Target, a flavin reductase from Burkholderiales: MIMTPVPFDSKDFRRALGRFATGVTVVTTSGNGSMPIGMTCNSFTSLSLDPPLVQWSIAKNSRNYTVMCAANHFAVHVLEAGQSELCHQFSARDIDRFANVPLETGLHGLPLLNNYHARFECEMYARHEAGDHTIVVGRVLRVSHNEGDPLIFYCGSLLHGASLDPTGV

Starting design, a 74-residue minibinder: QTDDEAFREYAQELMNSGEEYNEGEYKFMLLLDELKEAQRENARNPDPEIEERIRELKAILKVMLKELKEERAQ

Modelled complex:
Amino acid sequence: MIMTPVPFDSKDFRRALGRFATGVTVVTTSGNGSMPIGMTCNSFTSLSLDPPLVQWSIAKNSRNYTVMCAANHFAVHVLEAGQSELCHQFSARDIDRFANVPLETGLHGLPLLNNYHARFECEMYARHEAGDHTIVVGRVLRVSHNEGDPLIFYCGSLLHGASLDPTGV
Amino acid sequence: QTDDEAFREYAQELMNSGEEYNEGEYKFMLLLDELKEAQRENARNPDPEIEERIRELKAILKVMLKELKEERAQ
């Protein structure tokens, strides 16, 4: 007897995924020769308080997969409202992702973005392959955060958090 | 399915795929952000010029989406 699971299509799955509002992040690290490497992701979430762990996932078909999975350290930048162009810039192929992006140097020489809603400097803790992605776990070494509103991804749209203010609409 | 729904579904697909945007997809995402911003501004302060810009952006995005979907199917 062949088991027949209840079917759903990929479009319906992605539509359902979109119902879970997320922030948007840019993850950075140093590549060969201290070349800055960076990429957008929206899979960031907390994991543990003790030890302080966070997680995000990277697609196996990403051009940054090998360098990110081999990195000993990386930084996660939660984007603030108004950084939607930066979100797309760090998602694009065949452009200079760091064009006109001011950087500072973090722990272990990490390339850090100057503007963010929150920033986590991490050491690599674990990697777990899961389907077409690898879950990357970081142990947090340093945190910083700023006032303001986050950039939100919801149902395929980038929204800024000011529209979520209870005193506004 | 409205055009707006189709645009957002495509944006969701791009985010979930983990594949880097090609040049056309990058431009699509920038214009989609511009459309959303124009729509929000028009909702707050209705303006015939903004309404015209919204129509223009939707027309552009609709053509782009058709072309991008054909490229992915190859």

The site has three main parts. Binder helix 1 lies against target R14, N42, F153 and G156. The following loop runs past target N61 to R63 and pairs its backbone with target S91 and R93. Binder helix 2 gathers Y26, M29, L30 and D33 around target H88.

All structures and outcomes here are computed predictions, not assay results. Each round edits the best design so far, called the template.

## Round 1: E19G

With E19G in place, the binder is predicted to bind better. Loop residue E19 hydrogen-bonds to target N61, which glycine only grazes, but binder Y21 gains a hydrogen bond to target H88. Glycine's backbone freedom may let the loop settle more favorably. E19G enters the template.

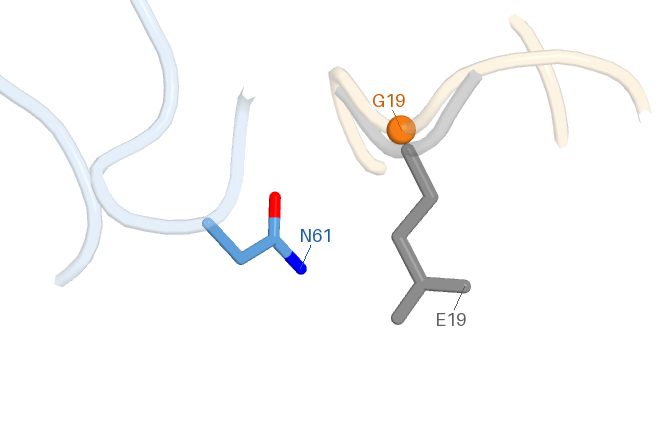
E19G beside target N61, with the old side chain gray, the new residue orange and target residues blue. These views use one predicted model apiece and draw its polar contacts as dashes; the description keeps to bonds found in a majority of the models.

## Round 2: Q12S, E23M, M29F

Q12S, E23M and M29F together are predicted to be strongly detrimental relative to the template. In helix 1, serine keeps Q12's hydrogen bond to the target G156 backbone but no longer reaches target R14 or F153. In helix 2, M23 meets target I95 and F29 stays on target H88. The binder shifts, and its R8 and A11 leave target G156. No single edit can be blamed, and none is kept.

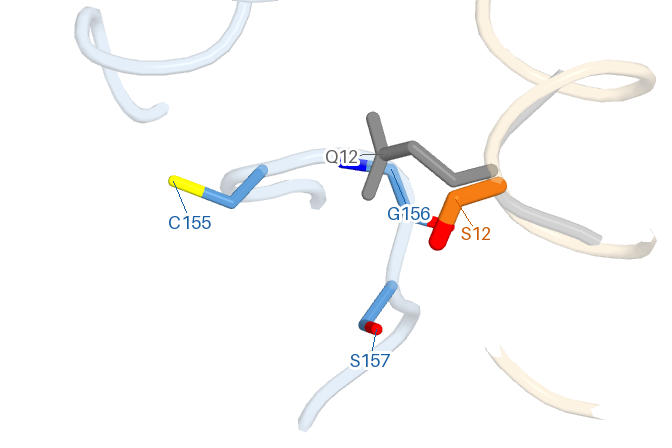
Q12S near target C155, G156 and S157, with the old binder laid onto the new pose.

## Round 3: Q12Y, G19Q, D33F

The computed outcome for Q12Y, G19Q and D33F is a large loss. The variant cannot be placed reliably, so its contacts are unknown. Aromatic rings replace side chains that hydrogen-bond to target G156 (Q12) and target S84 and H88 (D33), and the loop loses its glycine. Any of these could contribute. The template stands.

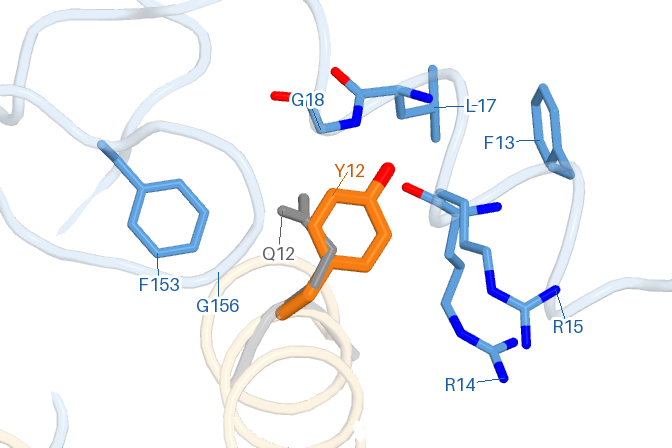
Q12Y among target R14, G18, F153 and G156, with the variant laid onto the earlier pose.

## Round 4: N22G, Y26S, D33N

The N22G, Y26S, D33N variant is modelled as a far weaker binder than the template, and is dropped. No dependable binding geometry emerges. Loop residue N22 has little contact to lose, but serine removes the ring that covers target H88, A92 and I95, and asparagine removes a charge beside target H88. The two helix 2 edits are plausible causes.

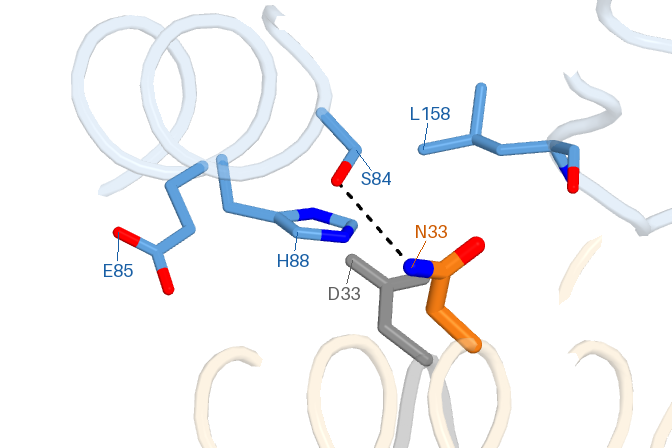
D33N with target S84, E85, H88 and L158.

## Round 5: E13Y

For the E13Y variant, predicted binding improves. This helix 1 position gives up a salt bridge to target R14 while still resting against it. An aromatic face can pair well with arginine, and may be worth more here than the ion pair. E13Y is carried forward.

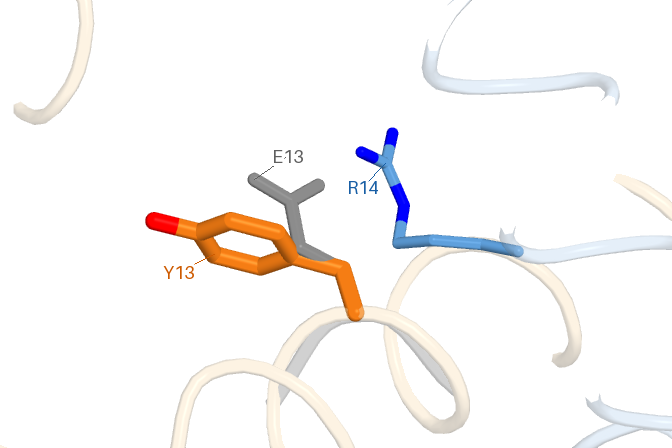
E13Y beside target R14.

## Round 6: E20D

Modelling says E20D leaves binding about the same. The shorter loop acid keeps the salt bridge to target R97 and the contact with target R63, adding a hydrogen bond to that residue's backbone and contact with target R93. Binder Y21 loses its hydrogen bond to target H88, perhaps offsetting these additions. The template keeps E20.

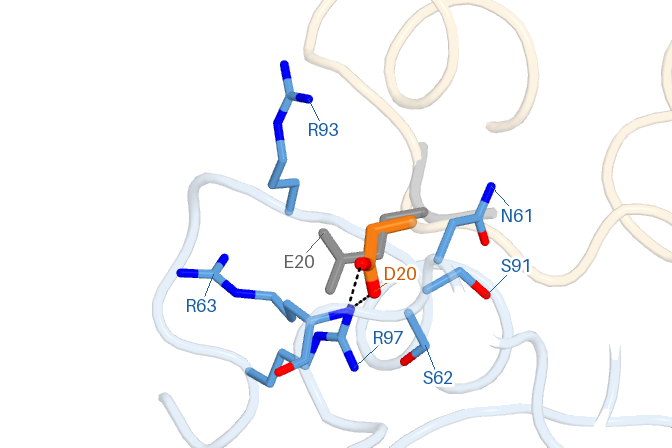
E20D among target R63, R93 and R97.

## Round 7: R8N, E20L

With R8N and E20L in place, the binder is expected to bind worse. In helix 1, N8 stays against target G156 and adds a hydrogen bond to target S157. L20 leans on target R93, giving up target R63 and the salt bridge to target R97. Removing an acid from among arginines is the likelier cost, though it is not tested alone. Neither edit is kept.

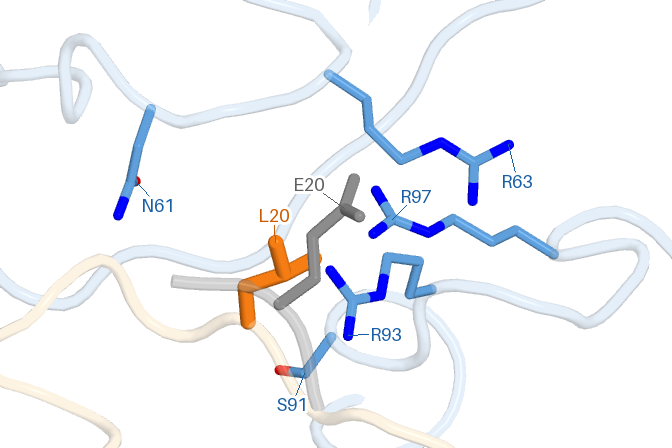
E20L among target R63, R93 and R97.

## Round 8: M15W, Y21S

M15W with Y21S is predicted to be detrimental, so the template stands. In helix 1, W15 retains target N42 and F153, adding contact with target V24 and a backbone hydrogen bond to target N42. S21 preserves the loop's backbone pairing but loses tyrosine's packing against target H88 and S91 and its hydrogen bond to that histidine. The missing ring may outweigh anything tryptophan adds.

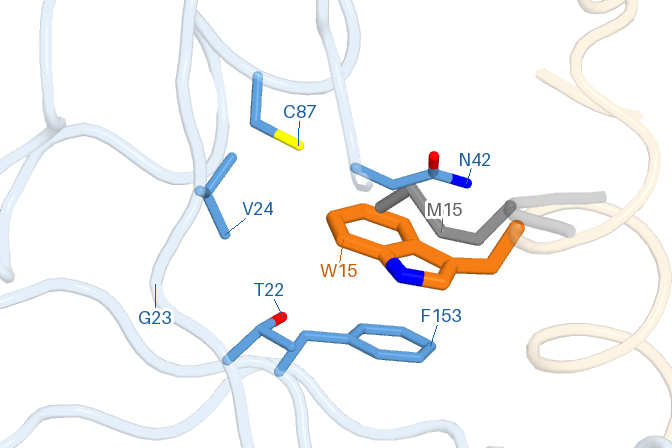
M15W near target V24, N42 and F153.

## Round 9: R8G, L30Y

Against the template, the computed outcome for R8G and L30Y is a loss. Glycine scarcely reaches target G156, where R8 rests, and Y30 in helix 2 trades target H88 for E85. Binder Q12 also loses its hydrogen bond to target G156, Y26 leaves target I95, and D33 releases target S84. Both helices seem less well seated, and the edits are dropped.

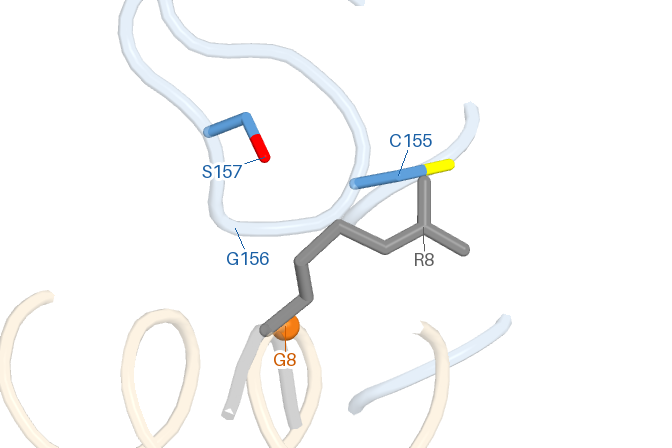
R8G beside target C155, G156 and S157.

## Round 10: Q12I, Y13M, N16I

The Q12I, Y13M, N16I variant is predicted to be weaker than the template. Along helix 1, I12 touches more of the target, including G18 and C155, but loses the hydrogen bond to target G156. M13 stays on target R14, while I16 firms up faint contacts with target L17 and H133. Extra hydrophobic contact apparently fails to repay the lost hydrogen bond or aromatic ring. Nothing is kept.

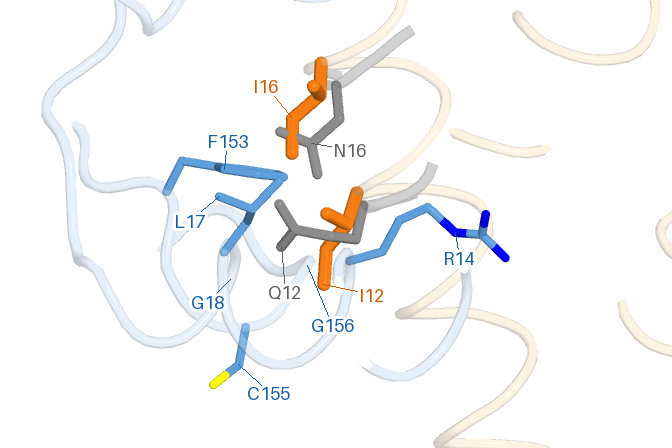
Q12I and N16I with target R14, L17, G18, F153, C155 and G156.

## Round 11: N16W, E20W

For the N16W, E20W variant, predicted binding deteriorates sharply. W16 settles against target L17, which N16 only brushes. W20 lies against target N61, S62 and R93, without the acid's salt bridge to target R97. This echoes round 7 in suggesting that position 20 needs its charge, although bulk at 16 may also hurt. The template is unchanged.

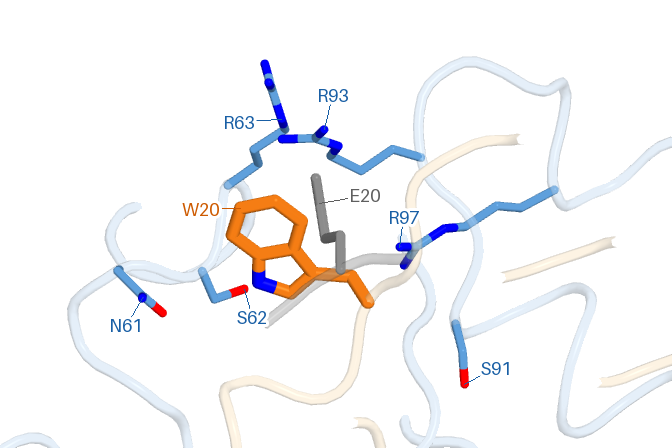
E20W among target N61, S62, R63, R93 and R97.

## Round 12: N22S, K36H

Modelling says N22S with K36H strengthens the interface. Loop position 22 only skims target R93 either way. In helix 2, H36 packs against and hydrogen-bonds to target S157, which lysine hardly reaches, making it the likelier contributor. Binder R8 gains a hydrogen bond to the target C155 backbone, while D33 loses one to target S84. Both edits join the template.

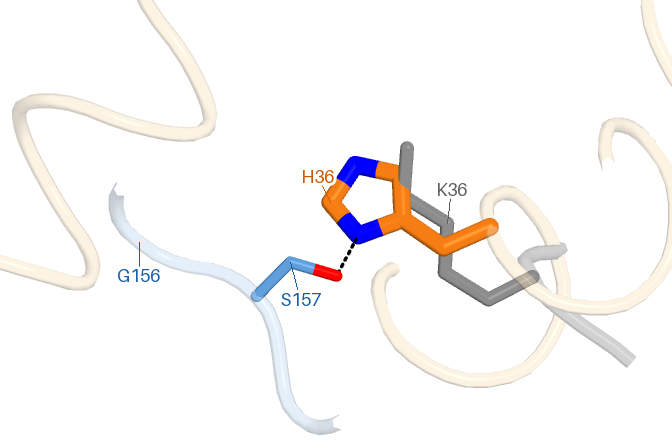
K36H beside target G156 and S157.

## Round 13: R8H, Y26H, M29V

With R8H, Y26H and M29V in place, the binder is predicted to bind worse. H8 exchanges target C155 and G156 for a hydrogen bond to target S157. H26 and V29 keep their predecessors' partners, including target H88. Smaller side chains may cover that patch less fully, but the contacts do not settle the cause. The template stands.

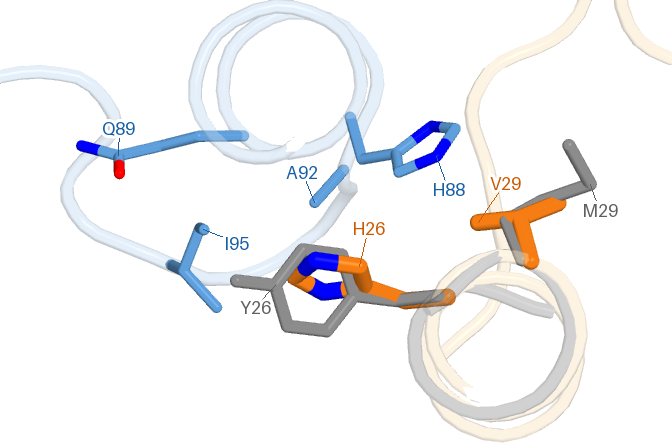
Y26H and M29V with target H88, Q89, A92 and I95.

## Round 14: D33N, R40V

D33N with R40V, both in helix 2, is computed to be detrimental. N33 hydrogen-bonds to target S84 as well as H88 but no longer packs against the histidine. V40 loses arginine's glancing contact with target S157 to L159. The hydrogen bonds gained in round 12 also disappear. Either edit could be responsible, and neither is kept.

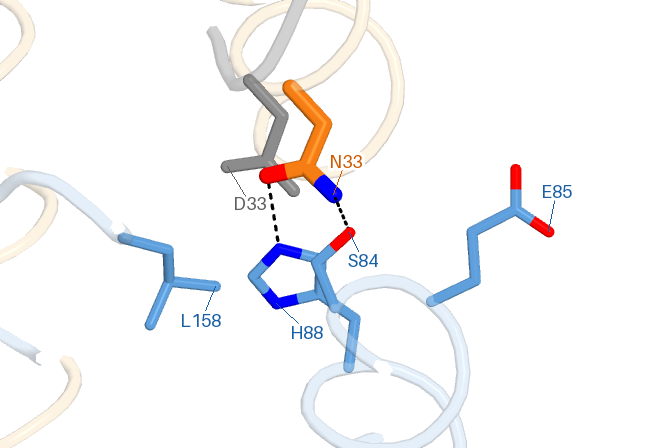
D33N beside target S84, E85, H88 and L158.

## Round 15: E9D, E20D, L68V

The predicted outcome for E9D, E20D and L68V is a gain over the template. In helix 1, D9 keeps the salt bridge to target R14 and leaves target K11. D20 holds target R63 and trades target S62 for contact with R93 and a salt bridge to R97. Position 68, in helix 3, has no lasting target contact before or after. E20D alone is neutral on an earlier template, so the source of the gain is unclear. All three are kept.

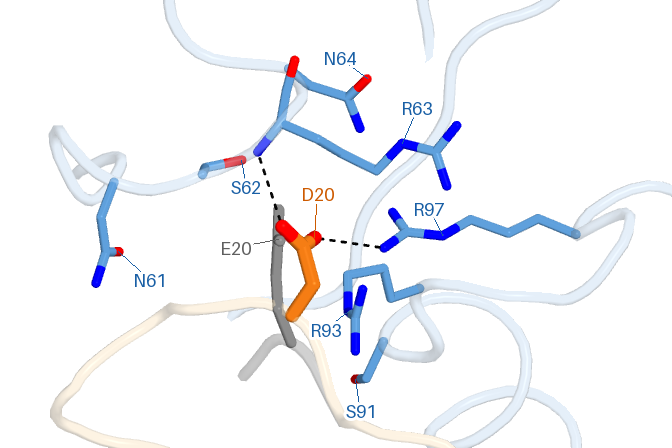
E20D among target S62, R63, R93 and R97.

## What the target favors

The best design carries E9D, E13Y, E19G, E20D, N22S, K36H and L68V. It is predicted to bind far better than the start, with a confidently modelled interface.

Its sequence: QTDDEAFRDYAQYLMNSGGDYSEGEYKFMLLLDELHEAQRENARNPDPEIEERIRELKAILKVMLKEVKEERAQ

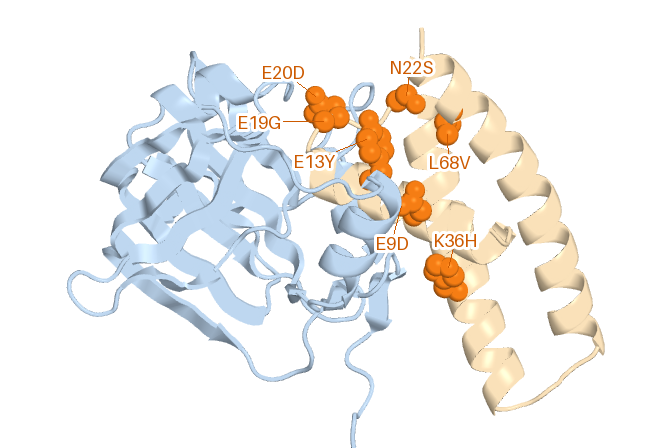
The whole final complex, with the target pale blue, the binder pale orange and side chains that differ from the start as orange spheres.

On binder helix 1, the predictions favor tyrosine at 13 against target R14. Grouped edits suggest keeping R8 on target G156, M15 on target N42 and F153, and glutamine at 12, which both reaches target F153 and hydrogen-bonds to the target backbone.

In the binder loop, they favor glycine at 19 and either acid at 20, facing the target's arginines. Y21 appears useful for its ring as well as its backbone pairing.

On binder helix 2, where all evidence comes from grouped edits, they favor aromatic Y26, hydrophobic M29 and L30, and acidic D33 around target H88, with histidine at 36 reaching target S157.

The predictions disfavor variants that put hydrophobic residues at binder positions 12 or 20, shrink the tyrosines at 21 or 26, or remove the charge at 8 or 33, even when new contacts form in exchange.